Shaping a minibinder against a bacterial acetyltransferase

The starting design is a 65-residue minibinder of three helices, set against a bacterial N-acetyltransferase of the GNAT superfamily. Its third helix supplies most of the contacts, with the other two touching the target on either side.

Target sequence: MFQIRPATLEEKPLLQALIARSARGLSTQDYSPQQIEGALRGAFGVDTQLILDGTYFVAEEAGHLVGCGGWSYRRTLFGGDARADREVGDLDPEKDAAKIRAFFVDPDHARRGIGKAILEACERAARARGFTRFEMMATLPGVRLYEACGYQADERVSYPLGAELSIEFVRMSKAG

Starting binder sequence: SIKVDLKELKKFIQYVIFNIKDKKIAAKIHESIYYLAKEMEKQDPKIARKMYIYLELWEMFKLNQ

The predicted pose of the binder on its target:
Amino acid sequence: MFQIRPATLEEKPLLQALIARSARGLSTQDYSPQQIEGALRGAFGVDTQLILDGTYFVAEEAGHLVGCGGWSYRRTLFGGDARADREVGDLDPEKDAAKIRAFFVDPDHARRGIGKAILEACERAARARGFTRFEMMATLPGVRLYEACGYQADERVSYPLGAELSIEFVRMSKAG
Amino acid sequence: SIKVDLKELKKFIQYVIFNIKDKKIAAKIHESIYYLAKEMEKQDPKIARKMYIYLELWEMFKLNQ
């Protein structure tokens, strides 16, 4: 039985390894190997600020990390600890959607509801801060999970990985 | 009236992501584009929405954060 808890900074190397295993093991039908490796240089990685904020979660079972993901109440992550400007600092729960960040599940533990459990923990935490709307940039492998959790696909977006390589995400949102 | 060429903005953001290694400079550029998007909301919400999407995609890319 897995448990959901906040990640710690000291777990970053384990989280990076989990993210790489997940992307390489669960994304091959949607992304080429070149796209996966390109994304692992940046977009598929650990957001340190979310760990510091207490909004990045792990799924743990028998001492092993089997999933991860998180959310943010910040308007931008570039504002780190130096941002005191309320116009750029935090999202307004009454006007803005909470930002859900990509989830990664251990391929050996797929289809056990781990991704759903992490998403529910993120939504519960965001609701506790007053948010009633959520949005994300979903990886293609995750779209069906998010649709099953009440998210709607809004549009496909393309992100560059280099001069002639890009990777697609789906912007998704949920109200209520 | 503000005019934003989304194709050129995307190219500029790509340039910053891959070439500007100073995190303070990258953060200032990101912030400036964010305020431009806020002003664009008043004029053309559809363009502003795409600008915010580009900024969020940039935030996912960890190399200059």

The structures and binding effects described here all come from computer prediction, and none is a laboratory measurement.

In binder helix 3, I53, L57 and M60 lie on a hydrophobic stretch of target strands formed by M137, V157, Y159 and F169. Nearby, binder E59 forms a salt bridge with target R101, and binder K62 with target D47. Helix 1 rests along target residues 158 to 162, while helix 2 meets the target loop carrying R75 and F78. Each mutant below carries swaps in the binder and is compared with the parent, the best design up to that point.

With L57H and K62R, predicted binding is weaker. The mutant cannot be placed reliably, so only the old contacts offer clues. Binder L57 sits among target M137, V157, Y159 and F169, where a polar histidine is plausibly a poor substitute. Arginine retains the charge that pairs with target D47, though its share in the result is unknown.

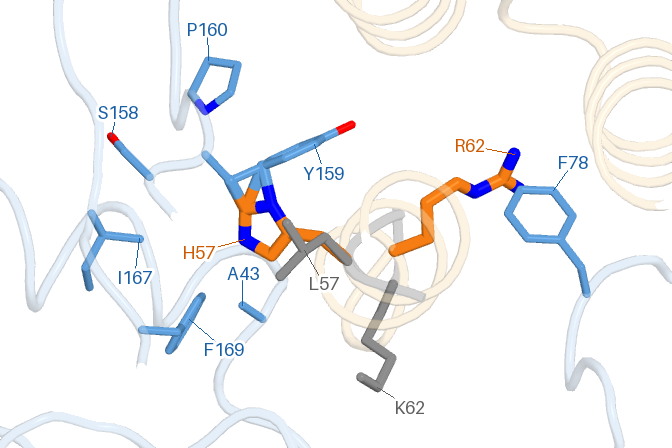
L57H and K62R near target F78, Y159 and F169, with old side chains gray, new ones orange and target residues blue. Each close-up shows one of several predicted models, with close polar atoms joined by dashes; the text counts only contacts that most of the models share.

F61Y with Q65N leaves the modelled interface about as good as before. The tyrosine gives up target G42 but hydrogen bonds to target Y159 and P160, and the binder's last residue moves from target F78 to G79. Binder L57 loses target F169, and the salt bridge to target D47 disappears. Gains and losses may cancel, and the parent stays.

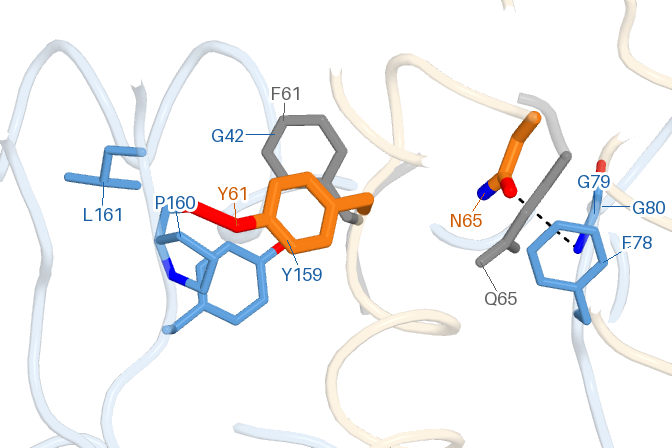
F61Y and Q65N beside target G42, F78, G79, Y159 and P160.

The mutant carrying K62P and Q65F is inferior by the score. No dependable binding arrangement emerges. Proline removes the charge facing target D47 and, lacking a backbone NH, may disturb the end of helix 3. The bulkier residue at 65, where glutamine touched target F78, could also contribute.

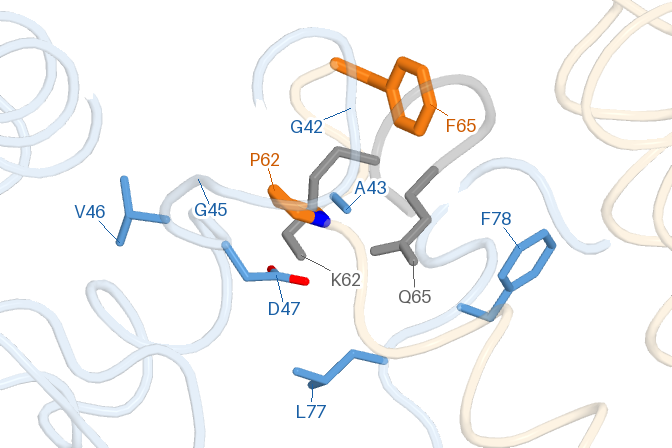
K62P and Q65F near target D47, L77 and F78.

Swapping in W58M and E59D makes predicted binding stronger. Methionine keeps the tryptophan's contact with target F78. The shorter aspartate still hydrogen bonds to target T76, adds bonds to the backbone of target L77 and F78, and switches its salt bridge from target R101 to K99. Backbone NH groups are good partners for a carboxylate, so a closer fit to this loop is a reasonable explanation, although neither swap is tested alone. This mutant becomes the parent.

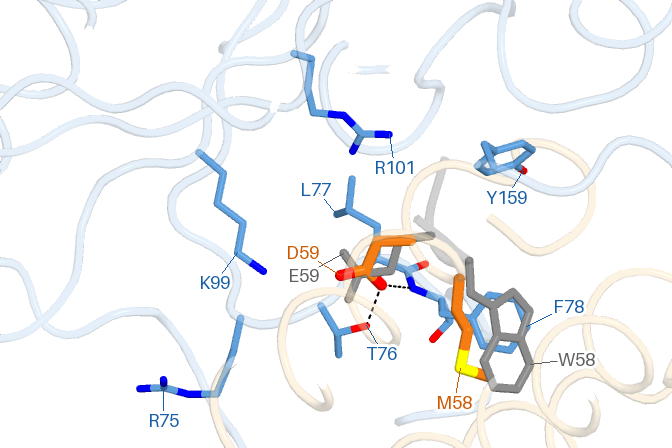
E59D and W58M with target T76, L77, F78, K99 and R101.

Q14H together with M60R is expected to hurt badly. The prediction settles on no clear placement. In the parent, binder Q14 touches target P160, and binder M60 lies against target M137, Y159 and F169. Putting a charge among those hydrophobic side chains is probably costly, but the histidine cannot be cleared.

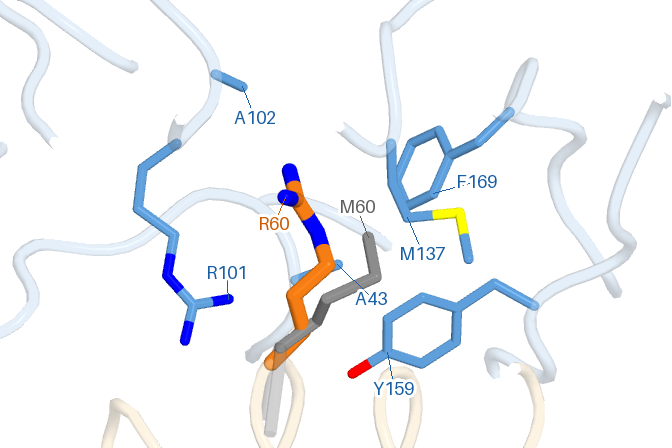
M60R near target R101, M137, Y159 and F169.

Under F18I and E56D, the modelled interface deteriorates. The binder shifts, and the smaller isoleucine no longer reaches target L161. Aspartate keeps the salt bridge to target K99 and adds one to target R171, but it leaves target M137 and comes close to the negative target E135. Lost packing and repulsion may outweigh the new charge pair.

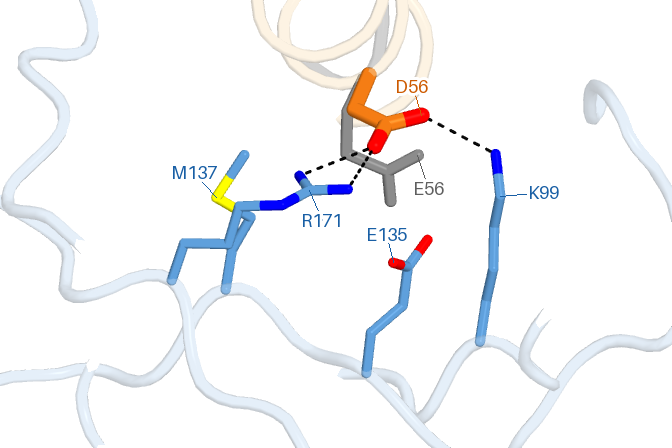
E56D among target K99, E135, M137 and R171.

I17T and L63A give a mutant that is superior by the score. The binder again shifts. Where isoleucine only grazed target P160, threonine hydrogen bonds to target Y159. Alanine at 63 nestles against target L77, whereas the leucine had no consistent partner, and binder L57 regains target M137 and F169. The smaller side chains may let the helices seat better. Both swaps pass into the new parent.

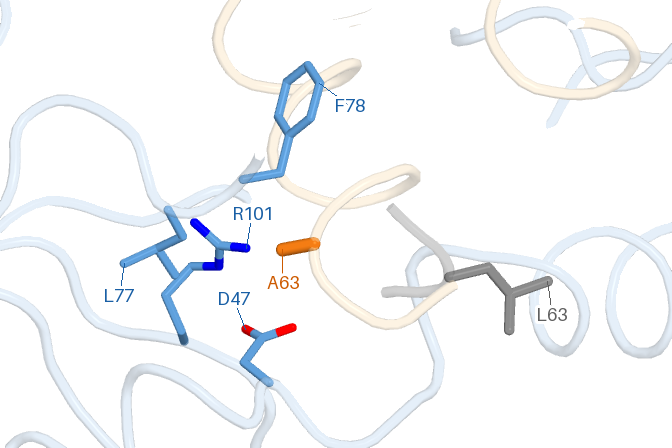
L63A near target L77, F78 and R101, with the old binder laid onto the new pose.

Predicted binding is much weaker with A27F and Y34D. Phenylalanine presses on target T76, F78, G79 and R83, a loop the alanine only brushed. Aspartate loses the tyrosine's light touch on target R75, and binder M60 separates from target R101. The added bulk may push the binder out of its seat, so more contact at one position need not help the whole.

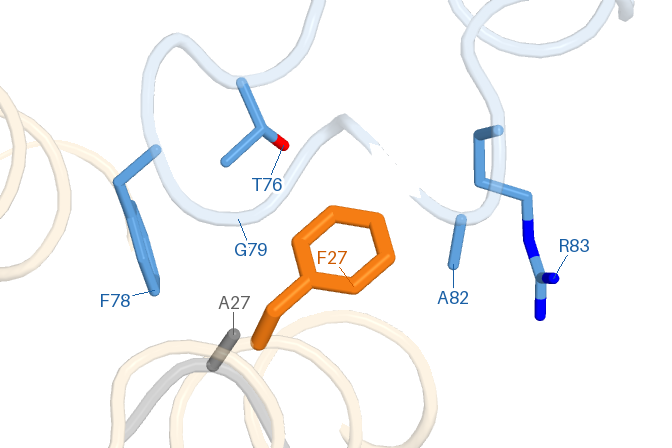
A27F against target T76, F78, G79 and R83.

When Q14L is paired with N64D, the modelled interface deteriorates sharply. Leucine keeps target P160 but loses target L161 and G162. Binder N64 had been hydrogen bonding to target D47 and the backbone of target G42 and G45, while the aspartate turns to target K12 and T48. An amide can donate hydrogen bonds and a carboxylate cannot, which may explain why it abandons a site beside an acidic residue.

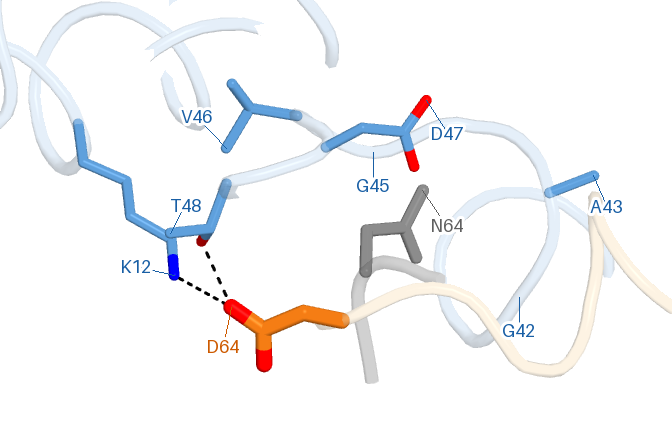
N64D with target K12, G42, G45, D47 and T48.

H30E plus M58I is far inferior by the score. Glutamate touches target F78 as the histidine did, and residue 58 moves from target Y159 to F78. Elsewhere, binder L57 loses target M137 and binder M60 loses target R101. Helix 3 may be sitting less snugly, but the contacts do not show which swap is responsible.

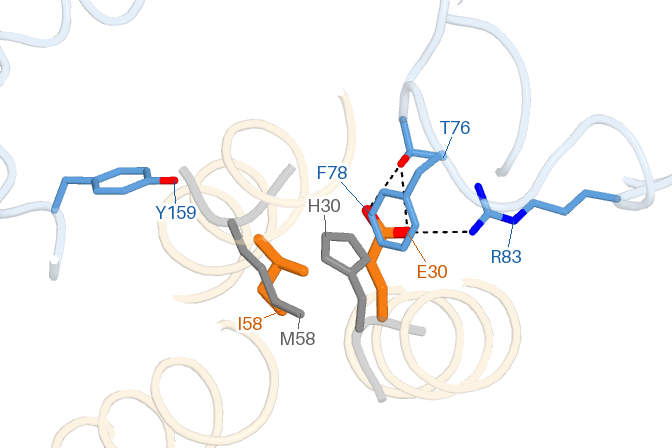
H30E and M58I around target F78, R83 and Y159.

The swaps I13R and M60E are expected to hurt a great deal. The model cannot position this mutant with any certainty. Both put charges where the parent has hydrophobic packing, binder I13 on target Y159 and binder M60 on target A43, R101, M137 and F169. Either charge at 60 has now accompanied a large drop, even with a positive arginine nearby.

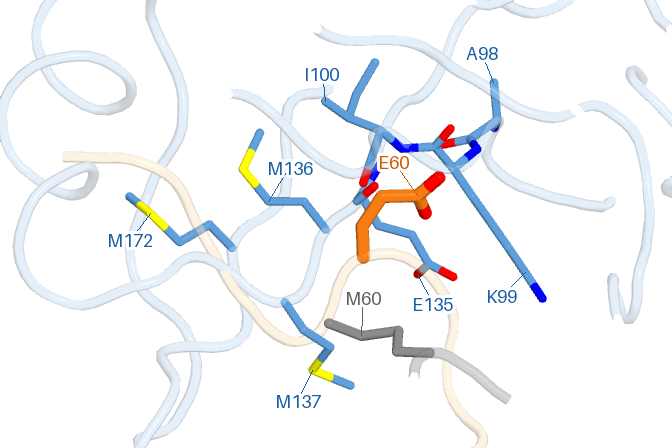
M60E near target K99, E135 and M137, with the mutant laid onto the parent's pose.

For E31I and Y54F, predicted binding is far weaker. Isoleucine removes an acid close to target D85 and finds no lasting partner. Phenylalanine touches target P160, where tyrosine skimmed target S158 and Y159. These changes look harmless and do not explain the result, though binder L57, M60 and N64 lose target F169, R101 and V46 respectively.

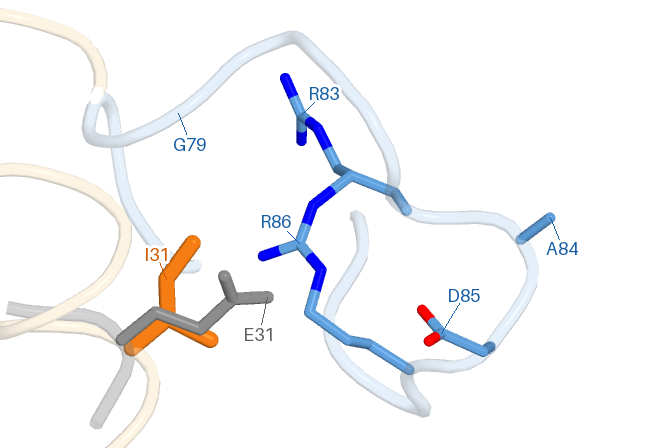
E31I beside target R83, A84, D85 and R86.

I53M with E56M makes the modelled interface deteriorate greatly. Both methionines touch more of the target than the residues they replace. However, residue 56 loses its salt bridges to target K99 and R101, and the pairs between binder D59 and target R101 and between binder R49 and target E155 also break. Extra packing apparently cannot make up for this charge network, despite new salt bridges elsewhere.

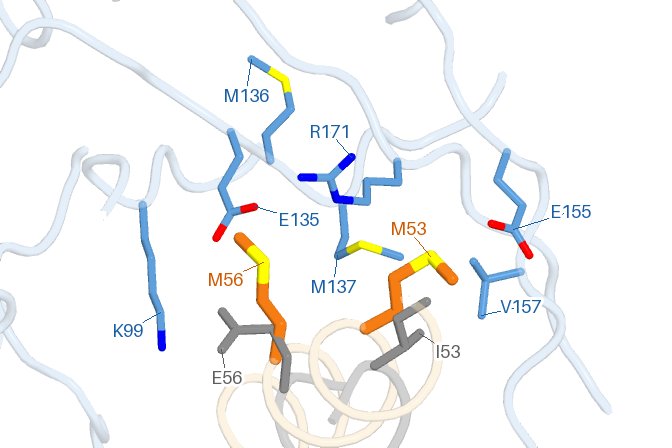
E56M and I53M with target K99, M137, E155, V157 and R171.

Introducing F61E and N64F leaves the mutant much inferior by the score. Binder F61 had been packed among target G42, A43, Y159, L161 and F169, and glutamate retains only Y159. Phenylalanine at 64 covers the target loop from G42 to V46 but cannot make the asparagine's hydrogen bonds. Each position seems to receive the chemistry that suits the other.

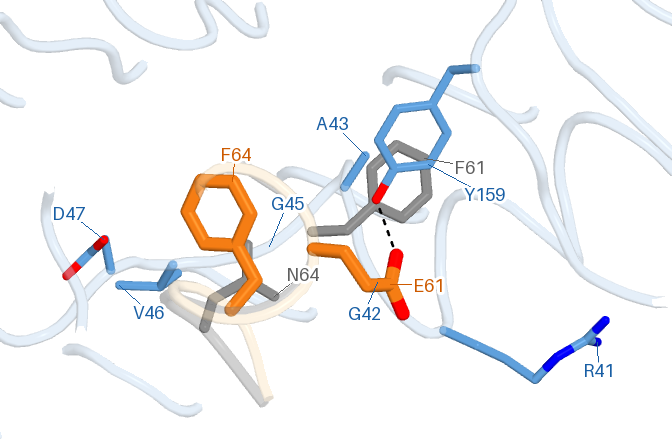
N64F and F61E near target G42, G45, V46, D47 and Y159.

Combining H30D and M60Y weakens predicted binding considerably. No trustworthy model of the complex results. Aspartate replaces a ring that rested on target F78, and the rigid tyrosine may not fit where flexible methionine lay between target A43, R101, M137 and F169. Either could be the cause.

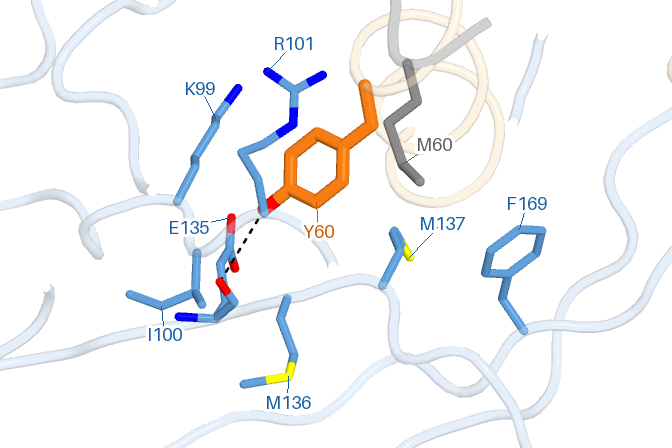
M60Y near target R101, M137 and F169.

A27L and M60N together are expected to hurt severely. Leucine lies more firmly on target F78, G79 and R83 than alanine did. Asparagine hydrogen bonds to target R101 but gives up target A43, M137 and F169, probably a poor trade. As with phenylalanine earlier, a larger residue at 27 comes with a large drop, though never on its own.

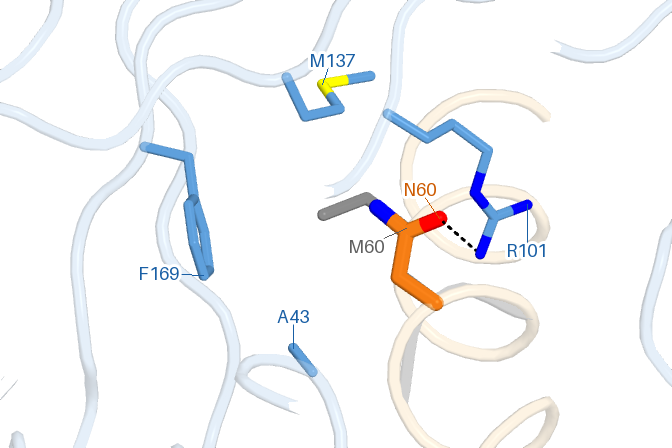
M60N with target A43, R101, M137 and F169.

With Q14A and K62M, the modelled interface improves. Alanine keeps only target P160, and binder K10 now hydrogen bonds to target S158 and also touches P160. The small side chain may let helix 1 settle closer. In this parent, binder K62 rests on target F78 with no salt bridge, so methionine preserves that contact while shedding an unpaired charge. Both swaps are kept, and the credit cannot be divided between them.

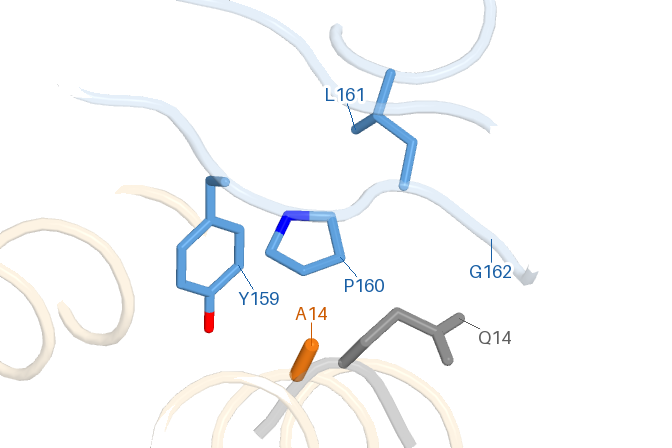
Q14A beside target Y159, P160, L161 and G162.

That mutant is the best design overall. It carries Q14A, I17T, W58M, E59D, K62M and L63A, its interface is predicted with confidence, and its predicted binding is much stronger than that of the starting design.

Final binder sequence: SIKVDLKELKKFIAYVTFNIKDKKIAAKIHESIYYLAKEMEKQDPKIARKMYIYLELMDMFMANQ

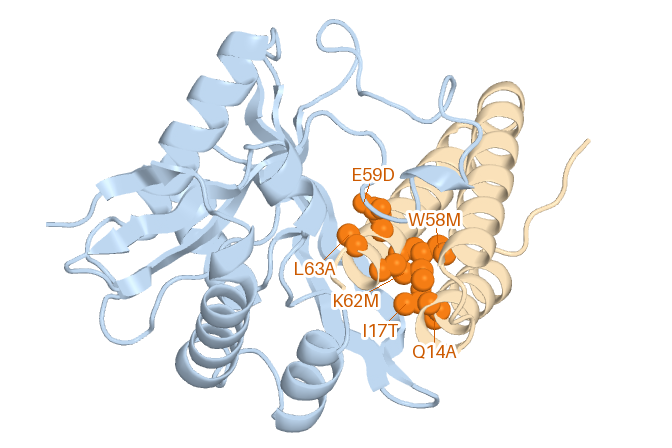
The whole final complex, with the target pale blue, the binder pale orange and side chains that differ from the start as orange spheres.

Since the swaps all come in pairs, the lessons for single positions are inferences. The predictions favor a hydrophobic face on binder helix 3, with I53, L57, M60 and F61 covering target M137, V157, Y159 and F169. Methionine looks especially well matched at 60, as every mutant with a charged, polar or aromatic replacement there is predicted to bind far more weakly. Position 61 appears to want an aromatic ring.

Around that core, the predictions favor glutamate at binder 56 for target K99 and R101, aspartate at 59 for R101 and the backbone of target L77 and F78, and asparagine at 64 beside the target's G42 loop. They also favor alanine at binder 14, 27 and 63, threonine at 17 to hydrogen bond with target Y159, and histidine at 30 and methionine at 62 against target F78. What they suggest avoiding is charge in the hydrophobic core, bulk at 27, an acid at 30 or 64, and proline near the end of helix 3.